A nanobody against an SCP2 sterol-binding domain

The target is an SCP2 sterol-binding domain-containing protein from an Alphaproteobacteria bacterium, possibly a single domain of that protein. The binding site lies mainly on two helical stretches and neighbouring loops, where nonpolar side chains mix with polar and charged ones.

Target sequence: MYSVGMSLEDLQQKIMTKLSLAPPLGAKIKFDCGEDGLILLDGTGPAPVFSTGAAAEAEADTTMHCTAETLRGIAAGTTDPTLAYMTGSLRIEGSLGYALKLAGILGD

Starting nanobody sequence: QVQLVESGGGSVQAGGSLRLSCAASGRTGGIKGMAWFRQAPGKERENVAVIAFKSGRIYYAESVKGRFTISRDNAKNTVYLQMNSLKPEDTAVYYCAALAYDESDDSYPDAEMYWGQGTQVTVSS

The two are predicted to dock like this:
């Protein structure tokens, strides 16, 4: 239960910072972290926009299912996203390419 | 557009060893990782070992740690699975898998899992 990593809010800010340094993603990606929450990233505009709560239930091009710990590791570069996908720690519905592109951006 | 061919399967007594090979061909420049999976009769396919090409990081299923070793020949996009101290419960069809990106779209890389046809490993006791 207790984690020494960043909170989900801190993770959102890190993702925002990383995406602001990259070309627009061109897709909507949903992060489903189970009990840790649901976040919708709208990467289709000139700047990324995060939504939570009911707004996060909107349709997305890709849904990434993983624990918050796994997502945190990908963003910090301590979890290899290829390894996470191929081992099942990261499950992806919809576009695999957009999900892995995002994960690569986060790990850099 | 990636083809995977497994080899090295066969029958062996418990305690024995086998070495599986998986050779990738076709558009192999986009391969980001390769893995071994296995499926025993009546069971779901399960991950055995994964190697990520960029980081060099390796995963092993708990049931094979210390007995199986995945390795890679970087020059040929070939991976191996050295299987030592084999047990009857290791009996399964072993599949090679590769995760590869489509190189035609730099902005939105498509990615796919490619699978071999499998090779039978039988461990008798």
């Amino acid at each position: 239960m207790y984690s020494v990593g960043m909170s989900l809010e801190d993770l959102q800010q890190k993702i925002m910072t990383k995406l602001s340094l990259a070309p627009p993603l061109g897709a909507k990606i949903k992060f489903d972290c189970g009990e840790d929450g649901l976040i919708l990233l709208d990467g289709t505009g000139p700047a990324p926009v995060f939504s939570t709560g009911a707004a996060a239930e909107a349709e997305a091009d890709t849904t990434m299912h993983c624990t918050a710990e796994t997502l945190r590791g990908i963003a910090a570069g301590t979890t290899d996203p290829t390894l996470a996908y191929m081992t099942g720690s990261l499950r992806i519905e919809g576009s695999l390419g957009y999900a892995l592109k995002l994960a690569g951006i986060l790990g850099d | 557009q990636v083809q995977l061919v497994e080899s090295g399967g066969g029958s062996v007594q418990a305690g024995g060893s086998l070495r599986l090979s998986c050779a990738a061909s076709g558009r192999t420049g986009g391969i980001k990782g390769m893995a071994w999976f296995r499926q025993a009769p009546g069971k779901e396919r399960e991950n055995v070992a994964v190697i990520a090409f960029k980081s060099g990081r390796i995963y092993y299923a708990e049931s094979v740690k210390g007995r199986f070793t995945i390795s890679r020949d970087n020059a040929k996009n070939t991976v191996y699975l050295q299987m030592n101290s084999l047990k009857p419960e290791d009996t399964a069809v072993y599949y090679c898998a590769a995760l590869a990106y489509d190189e035609s779209d730099d902005s939105y890389p498509d990615a796919e899992m490619y699978w071999g046809q499998g090779t039978q490993v039988t461990v008798s006791s």

The structures and outcomes below come from a computer model, so they are plausible predictions that no measurement has confirmed. Residues are numbered sequentially along each chain, without an antibody numbering scheme. Every mutation is in the nanobody, whose variable loops are CDR1, CDR2 and CDR3. Each mutant is made from, and compared with, the baseline, meaning the best design so far.

1. What does Ala111→Tyr in CDR3 do? Result: Predicted affinity increases. Alanine touches only the target's Leu96, whereas tyrosine also reaches Gly97 and Leu100. Next door, the nanobody's Asp110 now rests against target Leu96 and hydrogen-bonds to the backbone of that residue and Gly97, although nanobody Leu99 loses contact with target Leu100. The broad ring probably suits this nonpolar patch and may help position Asp110. This mutant becomes the baseline.

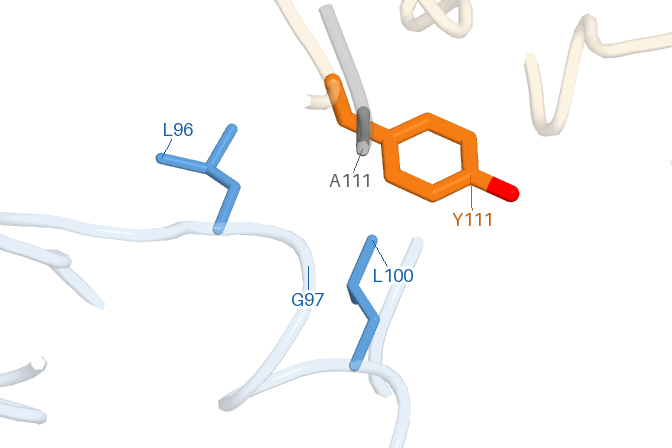
Ala111→Tyr beside target Leu96, Gly97 and Leu100, with the old side chain in gray, the new one in orange and the target's residues in blue. These views use one predicted model apiece and draw its polar contacts as dashes; only those that persist from model to model count as bonds in the text.

2. How does Asp110→Asn in CDR3 affect binding? Result: It is expected to reduce affinity. Aspartate hydrogen-bonds to the target's Ser95 and to the backbone of Leu96 and Gly97, while asparagine only grazes Gly97. A carboxylate is a good acceptor for backbone NH groups, which may explain why the neutral amide does less here. Elsewhere, nanobody Lys32 and Arg57 settle against target Thr82 and Thr78, respectively, and nanobody Lys54 forms a salt bridge with target Asp108, but these gains do not compensate. The baseline stands.

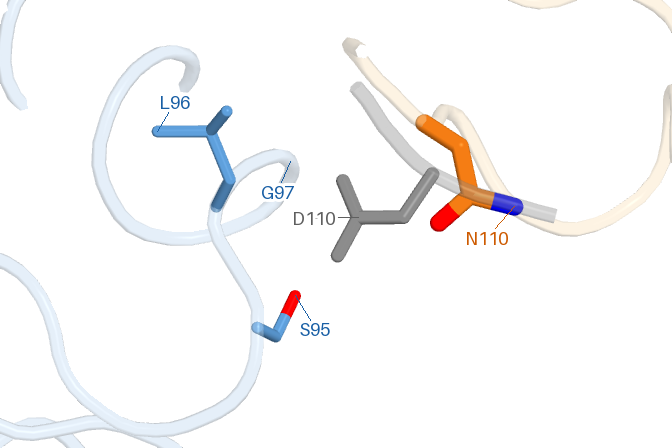
Asp110→Asn with target Ser95, Leu96 and Gly97.

3. What follows from Arg57→Lys in CDR2 together with Asp110→Asn and Tyr111→Val in CDR3? Result: Predicted affinity decreases. Lysine keeps arginine's hydrogen bond to the target's Thr78 backbone and leans on Leu83, but drops the bond to Gly77. Asn110 has no lasting contact, and valine covers target Leu96 and Leu100 without reaching Gly97. Nanobody Tyr101 gains contact with target Leu100. Asp110→Asn is unfavorable by itself on this baseline, so the other mutations cannot be judged separately. None is kept.

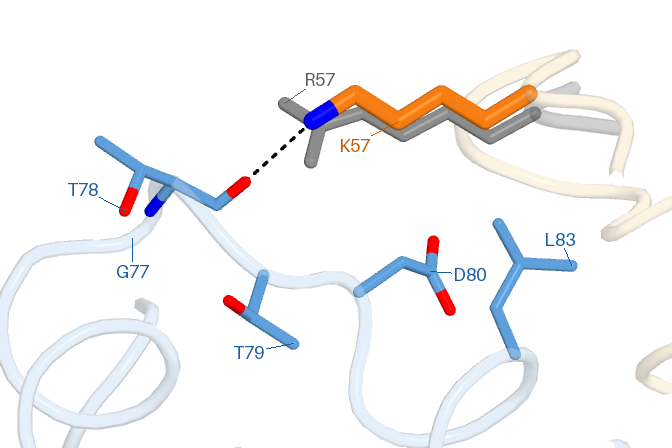
Arg57→Lys near target Gly77, Thr78, Asp80 and Leu83.

4. What is the effect of Asp110→Val in CDR3? Result: The mutation is predicted to be harmful. Valine cannot hydrogen-bond through its side chain and makes no steady contact with the target stretch from Ser95 to Gly97. Nanobody Tyr108 picks up contact with target Tyr98, yet the mutant is set aside. As with asparagine, the loss of aspartate's polar network is the likely cost while Tyr111 is its neighbour.

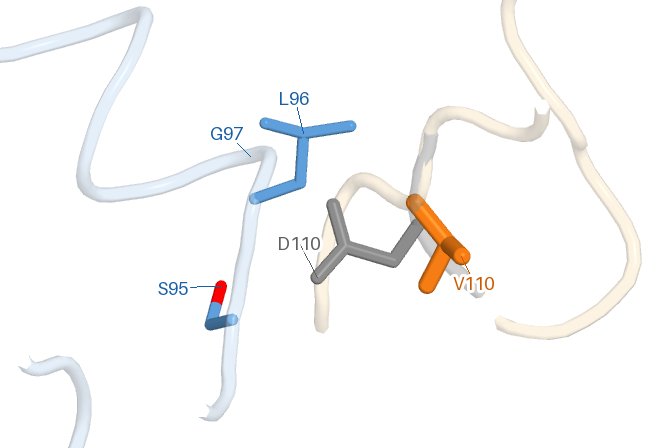
Asp110→Val with target Ser95, Leu96 and Gly97.

5. How does a mutant with Ala52→Pro and Arg57→Leu in CDR2, plus Asp110→Thr in CDR3, fare? Result: Predicted affinity decreases sharply. Proline extends alanine's contact with the target's Thr82 to Asp80 and Leu83. However, Leu57 gives up arginine's backbone hydrogen bonds and just brushes target Leu83, and Thr110 no longer engages the target. The salt bridge between nanobody Lys54 and target Asp108 appears, along with some extra packing by nanobody Ser55 and Leu99. Lost polar contacts or a proline-constrained loop could contribute, but no single mutation can be blamed. All are discarded.

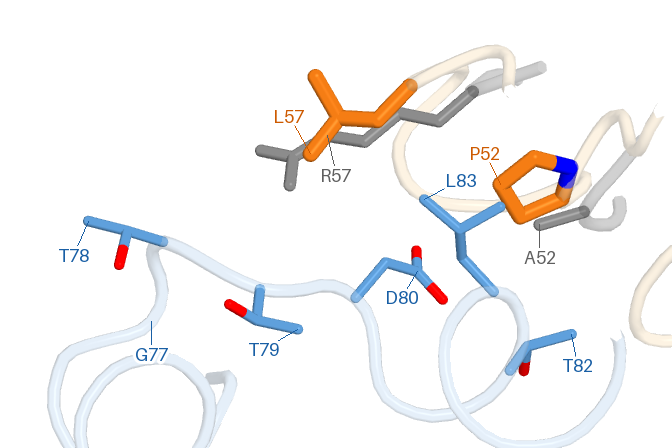
Ala52→Pro and Arg57→Leu near target Gly77, Thr78, Asp80, Thr82 and Leu83.

6. What happens with Ala97→Met at the start of CDR3? Result: A large loss of affinity is expected. Alanine hardly reaches the target's Met86, and methionine lies directly against it. In exchange, nanobody Met113 loses its own contact with Met86, and nanobody Ala52 parts from target Thr82. The longer side chain seems to crowd an area that is already filled, so a new hydrophobic contact need not be a net gain. Ala97 stays.

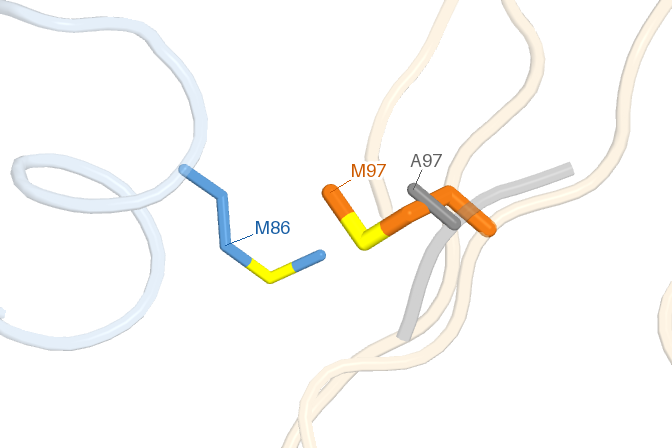
Ala97→Met beside target Met86.

7. What does Gly33→Leu in CDR1 do? Result: It is predicted to be very harmful. Glycine lies just within reach of the target's Thr82 and Met86. With leucine, the model finds no reliable bound arrangement, so the new contacts cannot be described. Glycine's lack of a side chain probably leaves room for the target helix, or allows a backbone shape that the nanobody needs. The baseline is unchanged.

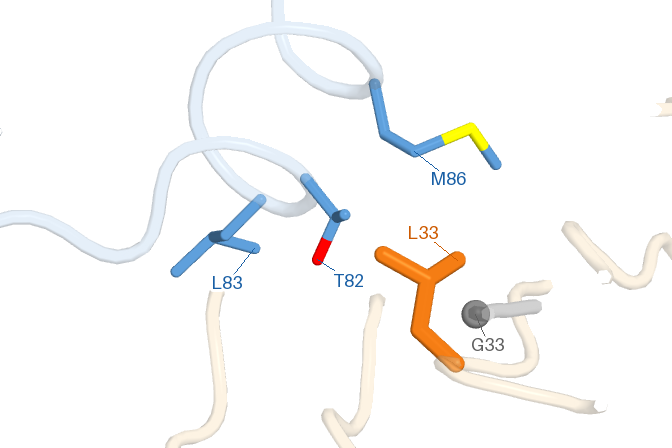
Gly33→Leu with target Thr82, Leu83 and Met86.

8. How does Arg57→Ser in CDR2 affect binding? Result: Predicted affinity stays about the same. The short serine loses the hydrogen bonds to the backbone of target Gly77 and Thr78 and only skims Asp80 and Leu83. Those bonds evidently add little overall, perhaps because holding a long, flexible arginine in place has its own cost. With no gain from the swap, Arg57 remains.

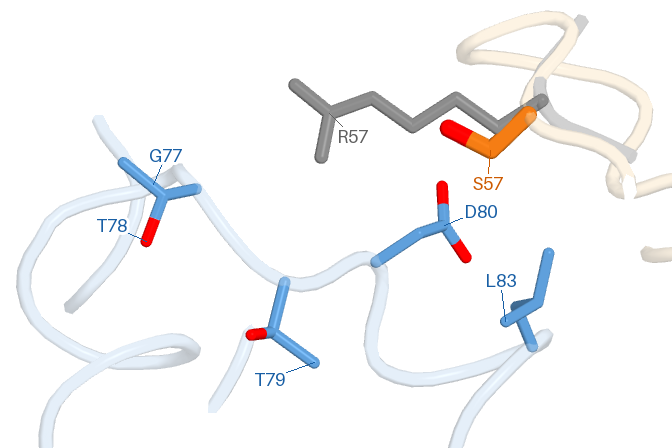
Arg57→Ser near target Gly77, Thr78, Asp80 and Leu83.

9. What follows from Gly33→Arg in CDR1 with Leu99→His and Tyr111→Ile in CDR3? Result: The combination is expected to reduce affinity greatly. The model cannot place this mutant on the target with confidence. In the baseline, Leu99 sits against the target's Tyr85 and Met86, a nonpolar setting that may suit histidine poorly, and Tyr111 covers target Leu96, Gly97 and Leu100. Given the leucine mutant at position 33, arginine there could account for the loss, but the effects are not separated. Nothing is carried forward.

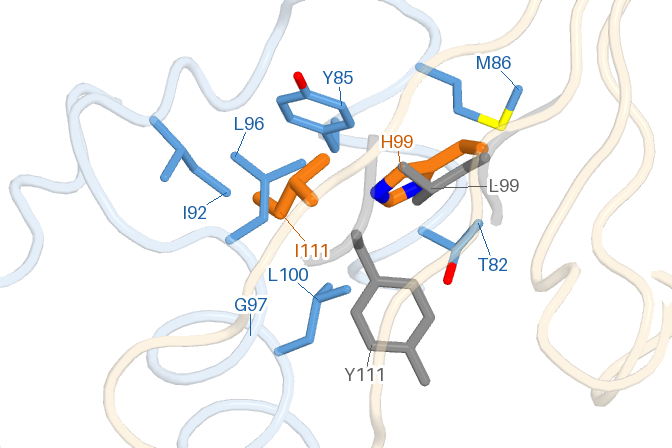
Leu99→His and Tyr111→Ile, laid onto the earlier design's pose, with target Tyr85, Met86, Leu96, Gly97 and Leu100.

10. How does a mutant with Tyr59→Asn in CDR2, plus Asp110→Leu and Tyr111→Gly in CDR3, fare? Result: Predicted affinity decreases. Asn59 still meets the target's Thr87 but no longer covers Leu83. Leu110 touches target Ser95 without aspartate's hydrogen bonds, and Gly111 retains only faint contact with Leu96 and Gly97. Nanobody Tyr101 gains contact with target Gly97 and Leu100, while framework Asn47 loses its hydrogen bond to the target's Met86 backbone. The loss may be shared among these changes, and the baseline stands.

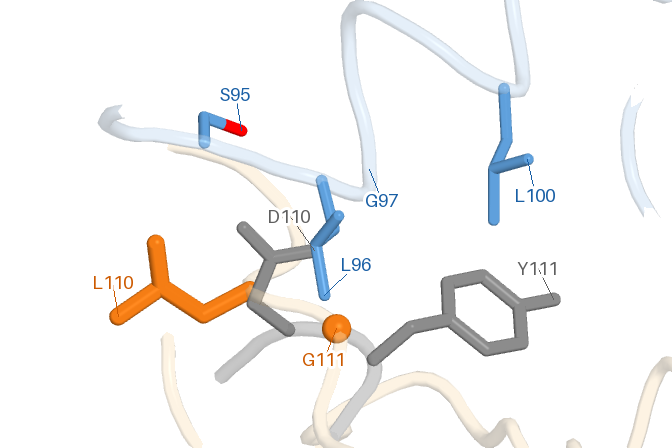
Asp110→Leu and Tyr111→Gly with target Ser95, Leu96, Gly97 and Leu100.

11. What is the effect of Ile58→Thr in CDR2? Result: The mutation is predicted to be harmless, though it brings no benefit. Both side chains make only marginal contact with the target's Leu83, which probably explains why added polarity matters little here. Ile58 is retained.

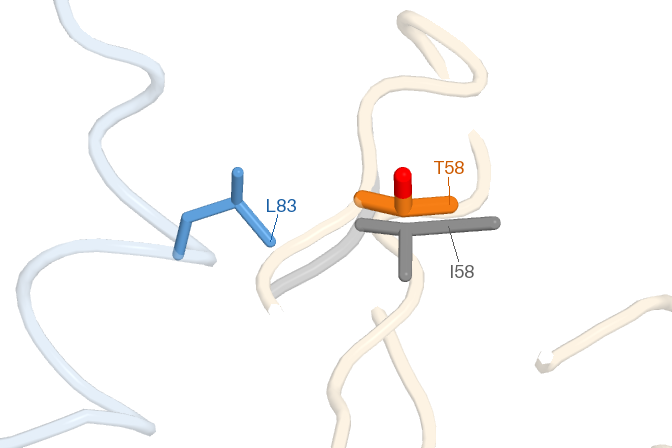
Ile58→Thr near target Leu83.

12. What happens with Ser55→Val in CDR2? Result: The change is expected to reduce affinity. Serine's hydroxyl hydrogen-bonds to the target's Asp80, whereas valine offers that carboxylate only a hydrocarbon surface and makes no stable contact. A small hydrogen-bond donor appears to suit this spot, and Ser55 stays.

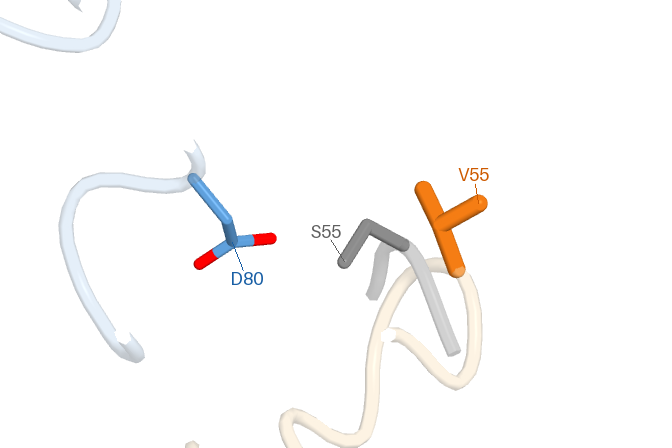
Ser55→Val beside target Asp80.

13. What follows from Ser107→Gly, Asp110→Asn and Tyr111→Ala, all in CDR3? Result: Together they are predicted to enhance affinity. Gly107 lightly touches the target's Lys101, where serine has no steady contact. Asn110 loses aspartate's hydrogen bonds, and Ala111 contacts only target Leu96. Nanobody Lys32 and Leu99 gain contact with target Thr82, and nanobody Lys54 pairs with target Asp108. The contacts do not fully explain the improvement, since the Lys32 and Lys54 gains also occur in the unfavorable second mutant. Glycine may let CDR3 settle differently, and the preference at 110 may depend on its neighbours, but neither idea is tested alone. This mutant becomes the baseline, with position 111 back to its starting alanine.

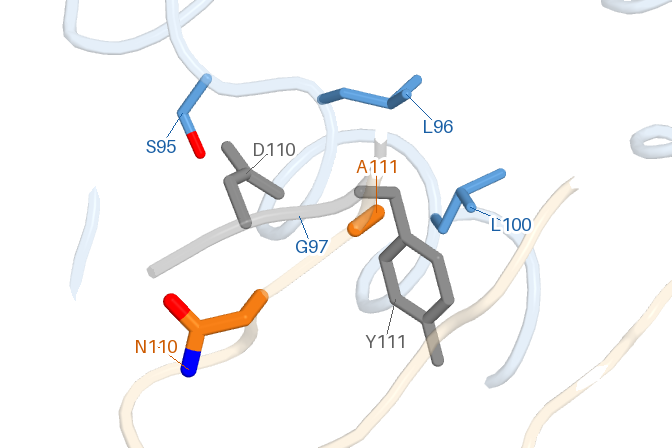
Tyr111→Ala and Asp110→Asn with target Ser95, Leu96, Gly97 and Leu100.

14. What does Tyr59→Phe in CDR2 do? Result: Predicted affinity is essentially unchanged. Phenylalanine lies against the target's Leu83 and Thr87 just as tyrosine does, suggesting that the ring supplies the contact and the hydroxyl is dispensable. The baseline keeps Tyr59.

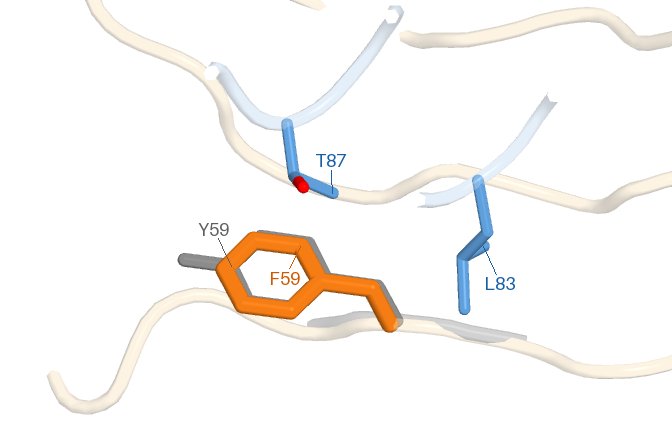
Tyr59→Phe with target Leu83 and Thr87.

15. How does a mutant with Gly33→Asn in CDR1, plus Ala98→Leu and Pro109→Asp in CDR3, fare? Result: Predicted affinity falls steeply. Asn33 hydrogen-bonds to the target's Thr82 and presses on Met86, but nanobody Lys32 and Ala52 lose Thr82, and Val50 loses target Thr87. Leu98 lacks even alanine's slight contact with target Met86, and Asp109 abandons proline's packing against target Gly97, Tyr98 and Lys101. New contacts from nanobody Asn47 and Tyr108 do not make up the difference. Crowding at 33 and loss of the proline ring are both plausible causes. The mutant is dropped.

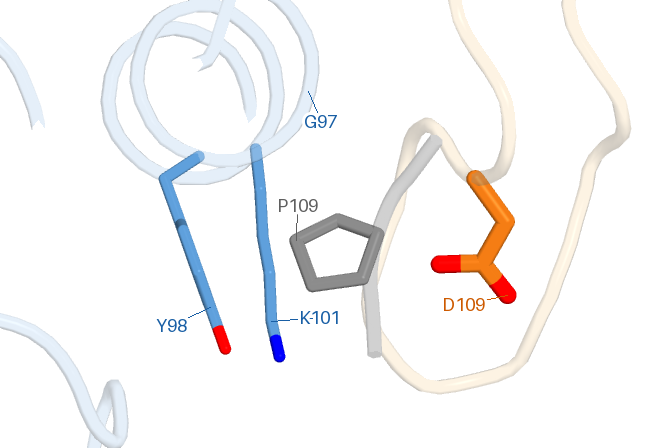
Pro109→Asp with target Gly97, Tyr98 and Lys101.

16. How does Ala52→Asn in CDR2 affect binding? Result: It is predicted to be harmful. Asparagine trades alanine's contact with the target's Thr82 for a hydrogen bond to Asp80. Nanobody Arg57 also meets Asp80, and nanobody Asn47 touches target Thr87 but loses its bond to the Met86 backbone. Nanobody Lys32 and Val50 separate from target Thr82 and Thr87, respectively. The larger, polar side chain seems to shift the fit along the helix, at a cost exceeding the value of its new bond. Ala52 stays.

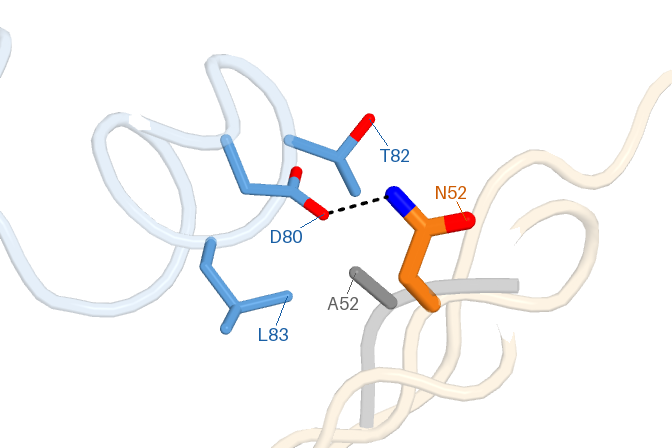
Ala52→Asn with target Asp80, Thr82 and Leu83.

The best design overall is the thirteenth mutant. It differs from the starting nanobody only by Ser107→Gly and Asp110→Asn, yet its predicted affinity is much higher, and its interface is modelled with confidence.

Final nanobody sequence: QVQLVESGGGSVQAGGSLRLSCAASGRTGGIKGMAWFRQAPGKERENVAVIAFKSGRIYYAESVKGRFTISRDNAKNTVYLQMNSLKPEDTAVYYCAALAYDESDDGYPNAEMYWGQGTQVTVSS

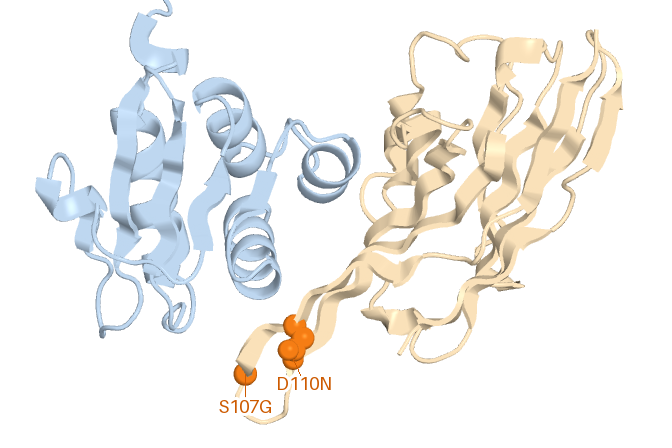
The whole final complex, with the target in pale blue, the nanobody in pale orange and the side chains that differ from the start as orange spheres.

The predictions favor a close, largely nonpolar fit against the target's helices. Nanobody Val50, Leu99, Met113 and an aromatic ring at 59 cover the surface formed by target Thr82, Leu83, Tyr85, Met86 and Thr87, with Lys32 and Ala52 also meeting Thr82. Nanobody Tyr101, Tyr108, Pro109 and Ala111 cover the target stretch from Leu96 to Lys101, though not all these positions are tested individually. Among polar contacts, a donor at nanobody 55 facing target Asp80 is favored. Nanobody Asn47 bonds to the target's Met86 backbone and Lys54 pairs with target Asp108, but their separate worth is unknown.

The predictions also favor keeping nanobody positions 33, 52 and 97 small, and disfavor added bulk there even when it creates a contact. Position 57 tolerates serine and position 58 threonine. The CDR3 choices are best treated as a set: aspartate at 110 is preferred alongside Ser107 and Tyr111, while Gly107, Asn110 and Ala111 together give the highest predicted affinity.